The target was a bacterial DUF4440 domain-containing protein.

Target sequence: MHSDTVKQQLIQLEQLLVQPATRLSAELLNRYLADDFYEIGASGRCFGKADVLERQPTEAPPVITQQDFECRVLADGLAQLTYRATIQRADDNSPSYSVRSSLYRFDGEKWQMVFHQGTACNPF

Starting nanobody (VHH) sequence, with both chains numbered sequentially: QLQLVESGGGLVQAGGSMRLSCAASGTIQFFEMGWHRQAPGKQRELVAKIFIGEITYDDSVKGRFTISRDNTKNTVYLQMNSLKVEDTAVYYCAALDVIFTKKEYWGQGTQVTVSS

Backbone model:
């Protein structure tokens, strides 16, 4: 599988998964998060797929901007996507900055996110 | 709202090739895009659909037709090879809003005629 094609697909999935509407859709989350999905937030808090599916809507979801995507194919059907994120919350004039890493696994039909980690960093 | 305009149809000899294009009036990033066709006297049927890297083809066109998309140009394509008289139909571009409205949008269609 050519890494540029994989990179394009994974960027699209990463962008899909941060959309507020997707985050409230059990159908899309079940399809694109692996059952063994695990996340370590930038604060150090840990989440599983069940935690993501139980998430309640917020009145003012944060604006998330993603940039500087890089993709590494680590093995057949296993890839890592890295990028920088800016999170702007509605009631806060000071955005937060992080570097992000996601692992994706191909199941024979589609890619699913199996791992996500954010690490707080200085502004960029 | 979202408008779809097909192009590339026409007359082609059996065994030949043709490429259809569908230009969208806005971003198609989170749309499932597809091609359908309707032959005279028949119901409209799915030919191919694509969402991100997930592609589905009707069995009658597998190996002969290829769907692709270019999100930067908001365009979807159907490359049709080894055309048969049975492929004669009006071809329609369709878009399904997967995450927001769940609405379907359709183009006006482009005629493909395959002569023996």
């Amino acid at each position: 599988m050519h890494s540029d094609t994989v990179k394009q697909q994974l960027i699209q999935l990463e962008q899909l998964l941060v959309q507020p509407a997707t985050r409230l859709s059990a159908e899309l989350l079940n399809r694109y998060l692996a059952d063994d999905f695990y996340e370590i937030g930038a604060s150090g808090r840990c989440f599983g797929k069940a935690d993501v599916l139980e998430r309640q809507p917020t009145e003012a979801p944060p604006v998330i901007t993603q940039q500087d995507f890089e993709c590494r194919v680590l093995a057949d059907g296993l890839a890592q996507l890295t990028y920088r994120a800016t999170i702007q919350r509605a009631d806060d004039n000071s955005p937060s900055y992080s570097v992000r890493s996601s692992l994706y696994r191909f199941d024979g039909e589609k890619w699913q996110m199996v791992f996500h980690q954010g690490t707080a960093c200085n502004p960029f | 709202q979202l408008q779809l305009v097909e192009s590339g149809g026409g007359l082609v000899q059996a065994g030949g090739s043709m490429r259809l294009s569908c230009a969208a009036s806005g971003t198609i990033q989170f749309f499932e895009m597809g091609w359908h066709r309707q032959a005279p006297g028949k119901q409209r049927e799915l030919v191919a659909k694509i969402f991100i890297g997930e592609i589905t083809y009707d069995d009658s066109v597998k190996g002969r037709f290829t769907i692709s998309r270019d999100n930067t140009k908001n365009t979807v394509y159907l490359q049709m090879n080894s055309l048969k008289v049975e492929d004669t139909a009006v071809y329609y571009c369709a878009a399904l809003d997967v995450i927001f409205t769940k609405k379907e949008y359709w183009g006006q269609g482009t005629q493909v005629t395959v002569s023996s």

All structures and changes in binding were predicted by computation, and none was checked by experiment.

## Trial 1: position 99

The predicted effect of p.Ile99Val was favorable for binding. In the binder's CDR3, Ile99 had rested against target Leu16, Gln19 and Leu28, whereas valine, one carbon smaller, reached only Leu16. The contacts did not explain the gain. This variant became the parent sequence.

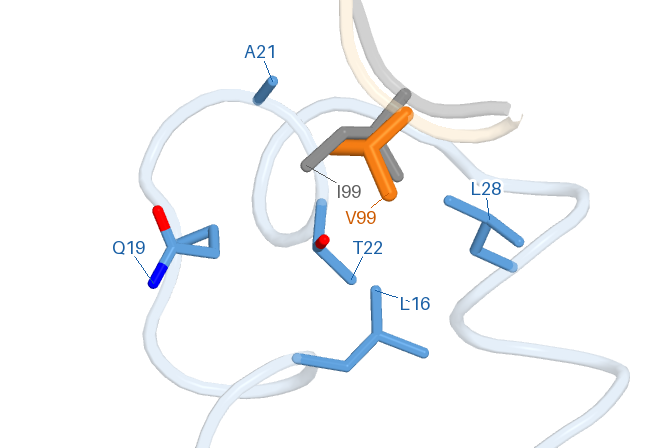
Mutation p.Ile99Val, with the old side chain in gray, the new one in orange, and target Leu16, Gln19 and Leu28 in blue. Each close-up shows one of several predicted models, with close polar atoms joined by dashes; a bond that most other predictions lack is treated as absent in the text.

## Trial 2: position 54

With p.Glu54Asp, the modelled complex was looser than with the parent sequence. In CDR2, Glu54 had formed a salt bridge with target Arg31, hydrogen-bonded to Tyr32 and leaned on Lys110. Aspartate kept only the salt bridge, suggesting that reach mattered as well as charge.

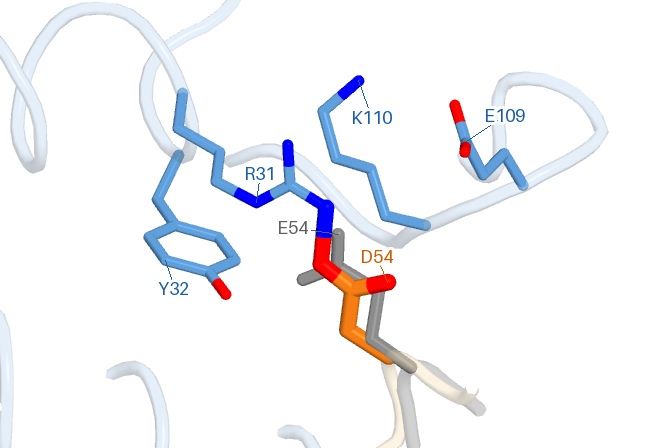
Mutation p.Glu54Asp with target Arg31, Tyr32, Glu109 and Lys110.

## Trial 3: position 52

Mutation p.Ile52His made predicted binding much weaker. Ile52 in CDR2 had lain against Gln9, Gln12 and Leu13 on a target helix, and the variant could not be placed reliably. A flat, polar ring probably fitted this surface poorly.

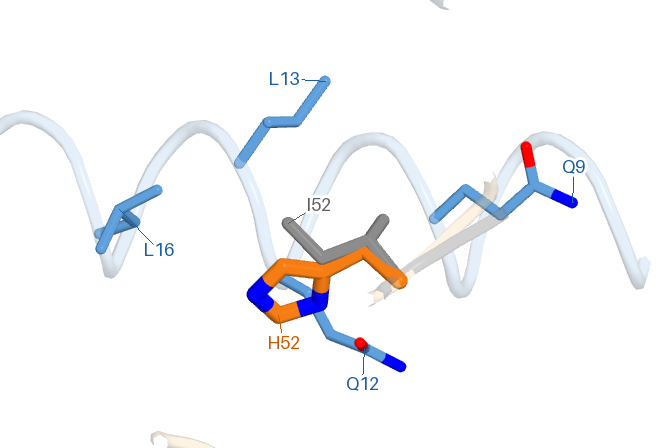
Mutation p.Ile52His, laid onto the earlier design's pose, with target Gln9, Gln12 and Leu13.

## Trial 4: position 30

The computed effect of p.Phe30Leu was unfavorable. Leucine at this CDR1 position met the same target residues as phenylalanine: Gln15, Leu16 and Gln19. Contacts even appeared elsewhere, including one between binder Glu54 and target Tyr32. The decline had no obvious cause, though an aromatic ring may have covered the patch more fully.

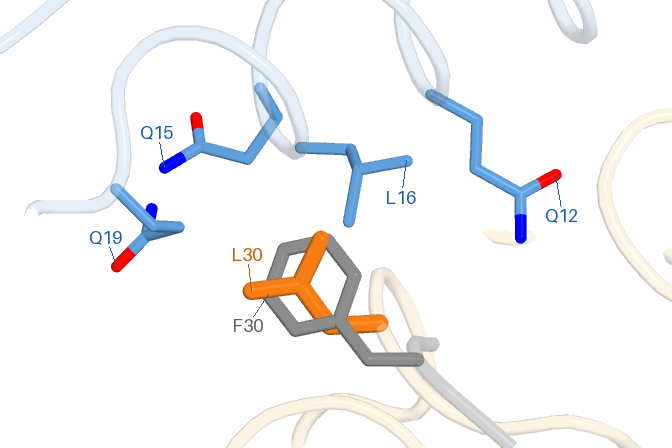
Mutation p.Phe30Leu with target Gln15, Leu16 and Gln19.

## Trial 5: position 100

The complex bearing p.Phe100Gly was predicted to be about as tight as with the parent sequence. The CDR3 ring had touched target Gln19 and Ala21. Glycine made no lasting contact, while binder Val98 settled against target Leu28. The ring seemed dispensable, but the mutation was not kept.

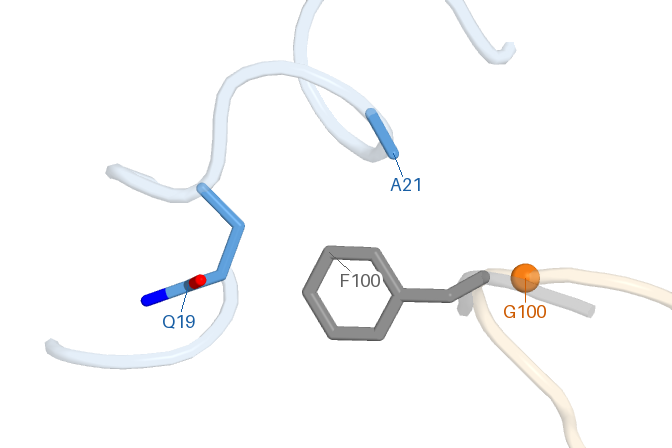
Mutation p.Phe100Gly with target Gln19 and Ala21.

## Trial 6: position 100

Mutation p.Phe100Lys made predicted binding stronger. Lysine gave up the ring's packing on target Gln19 and only grazed Ala21, while binder Glu54 gained packing against target Tyr32. Since removing the ring had been neutral, lysine's charge or length may have helped, although it formed no salt bridge. It joined Val99 in the parent sequence.

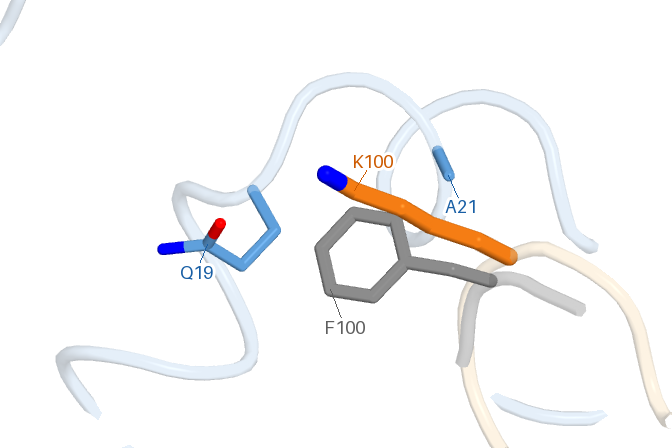
Mutation p.Phe100Lys with target Gln19 and Ala21.

## Trial 7: position 29

The predicted effect of p.Gln29Leu was strongly unfavorable. Gln29 in CDR1 had hydrogen-bonded to target Gln15, which a leucine side chain cannot do. No convincing complex emerged, perhaps because that polar link helped position the loop.

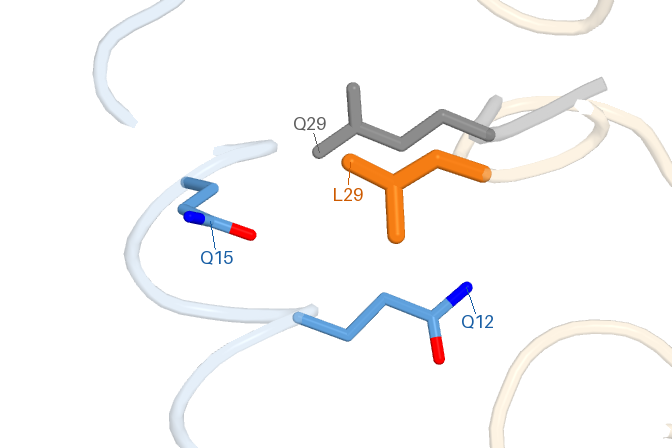
Mutation p.Gln29Leu with target Gln12 and Gln15.

## Trial 8: position 98

With p.Val98Leu, the modelled complex was about as tight as before. Val98 in CDR3 had sat against target Leu28, which the longer leucine only brushed. Extra hydrophobic bulk apparently offered little here, and the parent sequence kept valine.

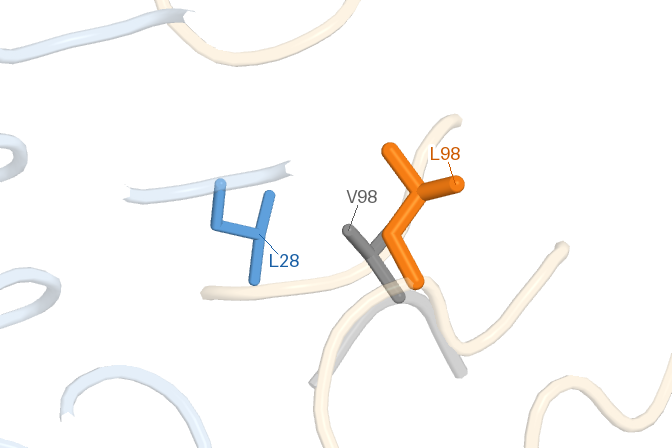
Mutation p.Val98Leu with target Leu28.

## Trial 9: position 52

Mutation p.Ile52Ser weakened predicted binding. Serine still touched target Gln12 and Leu13, hydrogen-bonded to the backbone of target Gln9, and used its own backbone to bond to Gln12. However, isoleucine's packing on Gln9 disappeared, as did that of binder Glu54 on target Tyr32. Polar groups must shed water to pair up, so the new bonds may not have repaid the lost hydrophobic burial.

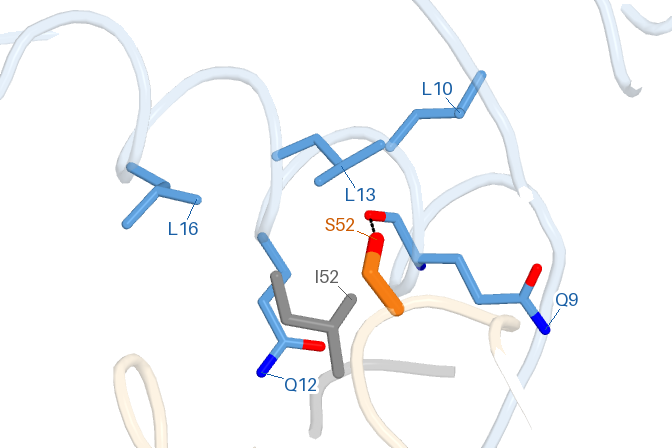
Mutation p.Ile52Ser with target Gln9, Gln12 and Leu13.

## Trial 10: position 51

The computed effect of p.Phe51Ala was highly unfavorable. Phe51 in CDR2 had nestled against target Leu16 and Tyr32, whereas alanine scarcely reached Arg31. Binder Glu54 also lost its hydrogen bond and packing with target Tyr32, and a new salt bridge from binder Glu32 to target Arg31 did not compensate. The ring probably both buried hydrophobic surface and supported neighboring contacts.

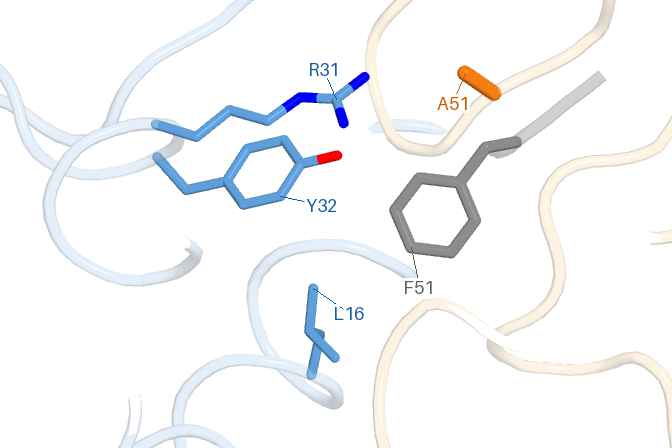
Mutation p.Phe51Ala with target Leu16, Arg31 and Tyr32.

## Trial 11: position 30

The complex bearing p.Phe30Arg was predicted to be far looser than with the parent sequence. Phenylalanine had covered target Gln15, Leu16 and Gln19, but the variant found no dependable orientation. Burying a charge beside that leucine was likely costly.

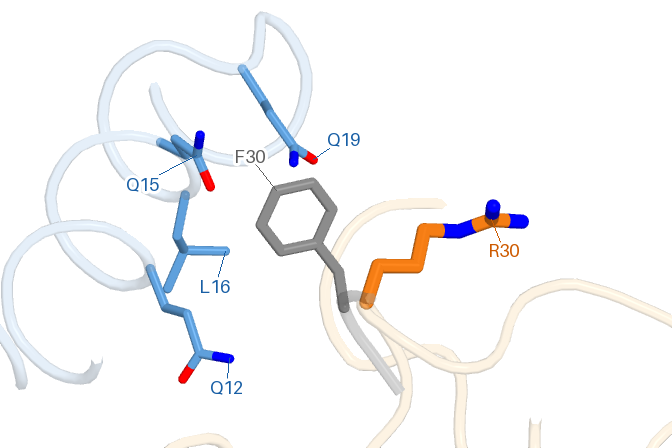
Mutation p.Phe30Arg with target Gln15, Leu16 and Gln19.

## Trial 12: position 54

Mutation p.Glu54Gln made computed binding much weaker and left the binder's placement uncertain. Glutamine preserved glutamate's length and ability to hydrogen-bond, but lacked the charge that had paired with target Arg31. This close comparison pointed to the salt bridge as a major anchor.

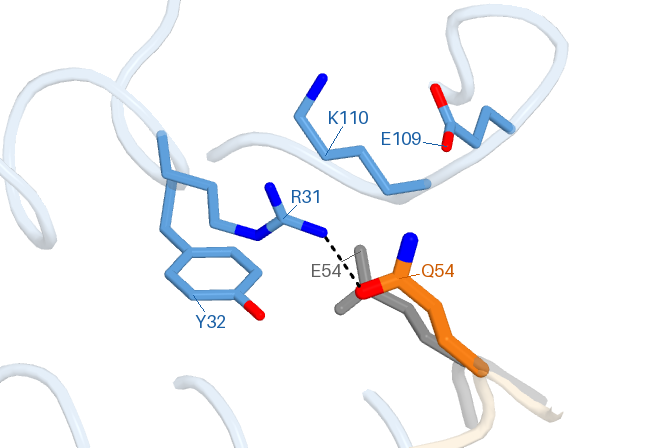
Mutation p.Glu54Gln with target Arg31, Tyr32 and Lys110.

## Trial 13: position 54

The predicted effect of p.Glu54His was severely unfavorable, and no trustworthy structure resulted. Histidine, bulkier and mostly uncharged at neutral pH, probably could not reproduce glutamate's joint hold on target Arg31 and Tyr32.

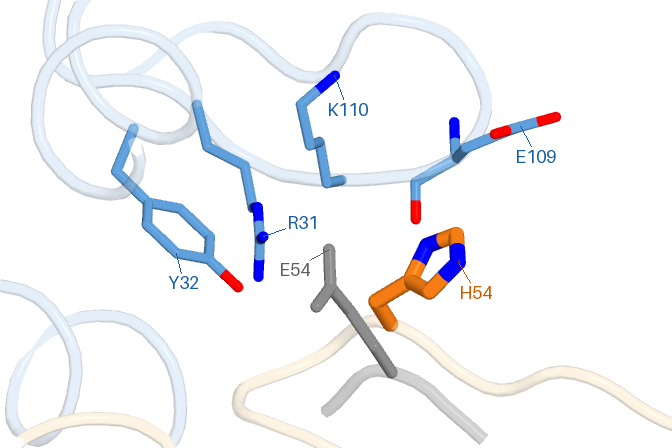
Mutation p.Glu54His with target Arg31, Tyr32 and Lys110.

## Trial 14: position 30

With p.Phe30Ile, the modelled complex was far looser and its geometry poorly defined. Isoleucine branches close to the backbone and may have spread over target Gln15, Leu16 and Gln19 even less well than leucine. Hydrophobicity alone did not seem to replace the ring.

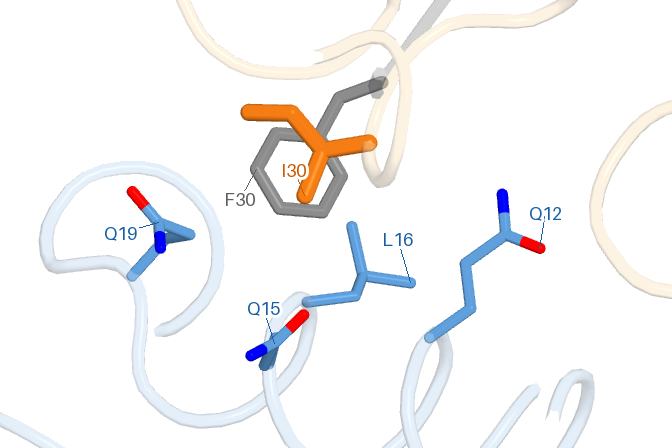
Mutation p.Phe30Ile with target Gln15, Leu16 and Gln19.

## Trial 15: position 52

Mutation p.Ile52Asn sharply weakened predicted binding. Asparagine stayed against target Leu13 but lost isoleucine's contacts with Gln9 and Gln12. Together with histidine and serine, it suggested that polar side chains of various sizes suited this spot poorly.

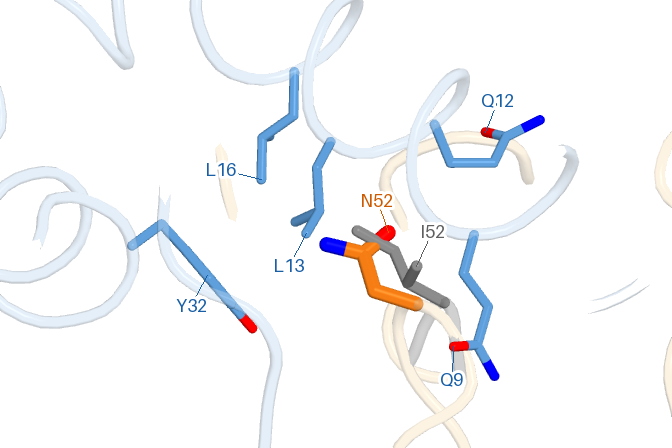
Mutation p.Ile52Asn with target Gln9, Gln12 and Leu13.

## Trial 16: position 29

The computed effect of p.Gln29Tyr was unfavorable. Tyrosine retained a hydrogen bond to target Gln15, lay against Gln12 and Gln15, and bonded to Gln12 through its own backbone. Meanwhile, binder Glu54 lost its packing on target Tyr32. The retained bond might explain why tyrosine fared better than leucine, but its shortfall against glutamine remained unclear.

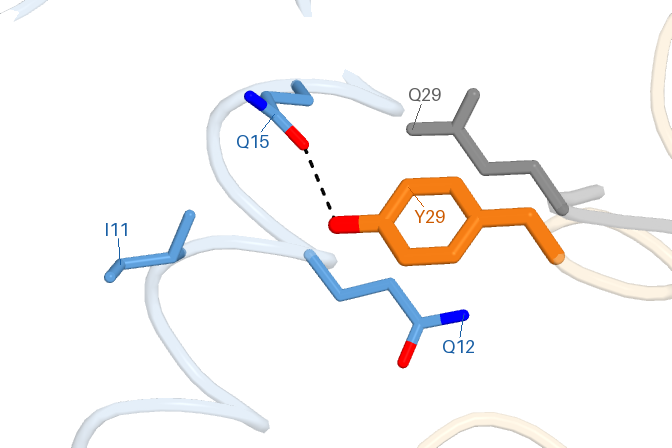
Mutation p.Gln29Tyr with target Ile11, Gln12 and Gln15.

## Trial 17: position 53

The complex bearing p.Gly53Leu was predicted to be much looser than with the parent sequence. Gly53 in CDR2 had only skimmed target Gln9, and the variant had no well-defined binding mode. Leucine may have been too large for the available space.

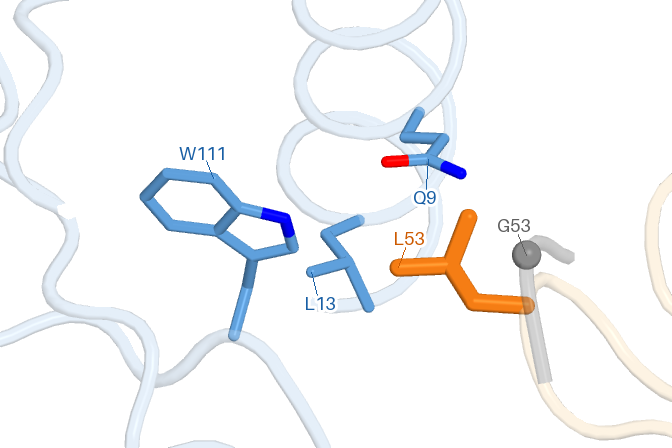
Mutation p.Gly53Leu with target Gln9, Leu13 and Trp111.

## Trial 18: position 54

Mutation p.Glu54Met made predicted binding far weaker, with no reliable arrangement of the complex. Methionine offered length, but neither a charge for target Arg31 nor a good hydrogen-bond partner for Tyr32. Like the earlier replacements, it implied a need for both reach and negative charge.

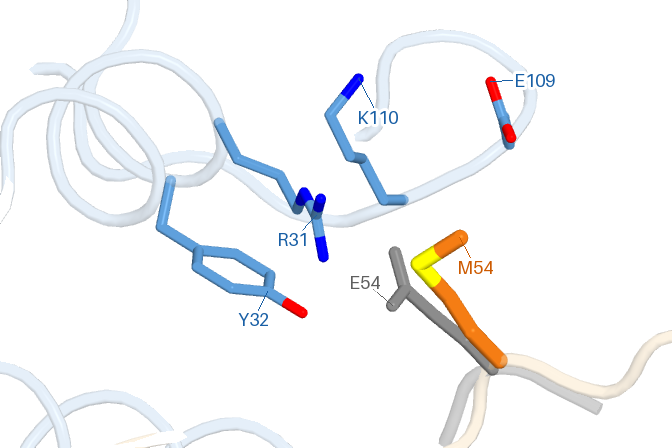
Mutation p.Glu54Met with target Arg31, Tyr32 and Lys110.

## Trial 19: position 53

The predicted effect of p.Gly53Ser was favorable. Serine turned glycine's glancing contact with target Gln9 into firmer packing, and the backbone of binder Gln29 gained a hydrogen bond to target Gln12. A small side chain plausibly filled a gap too narrow for leucine. The mutation was kept.

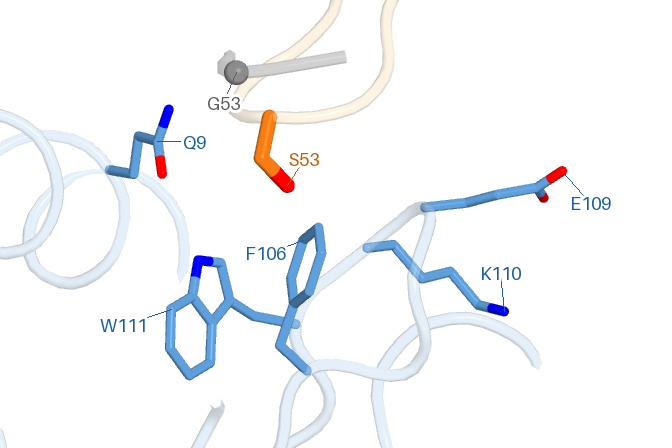
Mutation p.Gly53Ser with target Gln9, Phe106 and Trp111.

## What the predictions favored

The best design carried p.Gly53Ser/p.Ile99Val/p.Phe100Lys. Its predicted binding was far better than that of the starting nanobody, and its interface was modelled with moderate confidence.

Final sequence: QLQLVESGGGLVQAGGSMRLSCAASGTIQFFEMGWHRQAPGKQRELVAKIFISEITYDDSVKGRFTISRDNTKNTVYLQMNSLKVEDTAVYYCAALDVVKTKKEYWGQGTQVTVSS

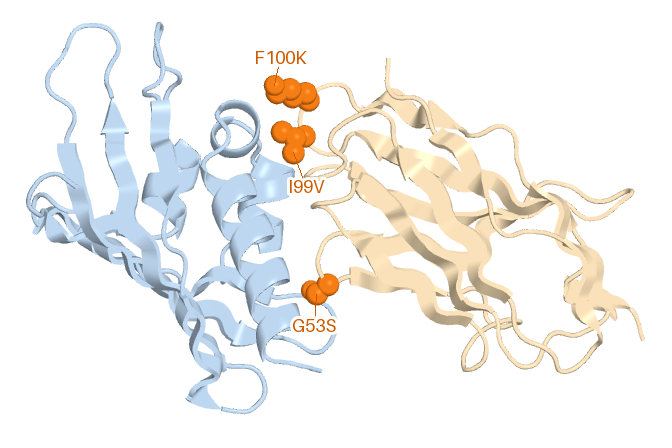
The whole final complex, with the target in pale blue, the binder in pale orange and side chains that differ from the start as orange spheres.

The predictions favored an interface carried mainly by CDR1 and CDR2. Aromatic rings at binder positions 30 and 51 covered target Leu16 and its surroundings, while hydrophobic Ile52 of the binder lay along the target helix at Leu13. Binder Gln29 supplied a hydrogen bond to target Gln15, and binder Glu54 supplied a long, acidic side chain for target Arg31 and Tyr32.

Elsewhere on the binder, the models preferred a small serine at 53, valine at 99 and lysine at 100, and tolerated valine or leucine at 98. They disfavored removing the rings at 30 or 51, polar residues at 52, bulk at 53, leucine or tyrosine at 29, and a shorter or uncharged side chain at 54.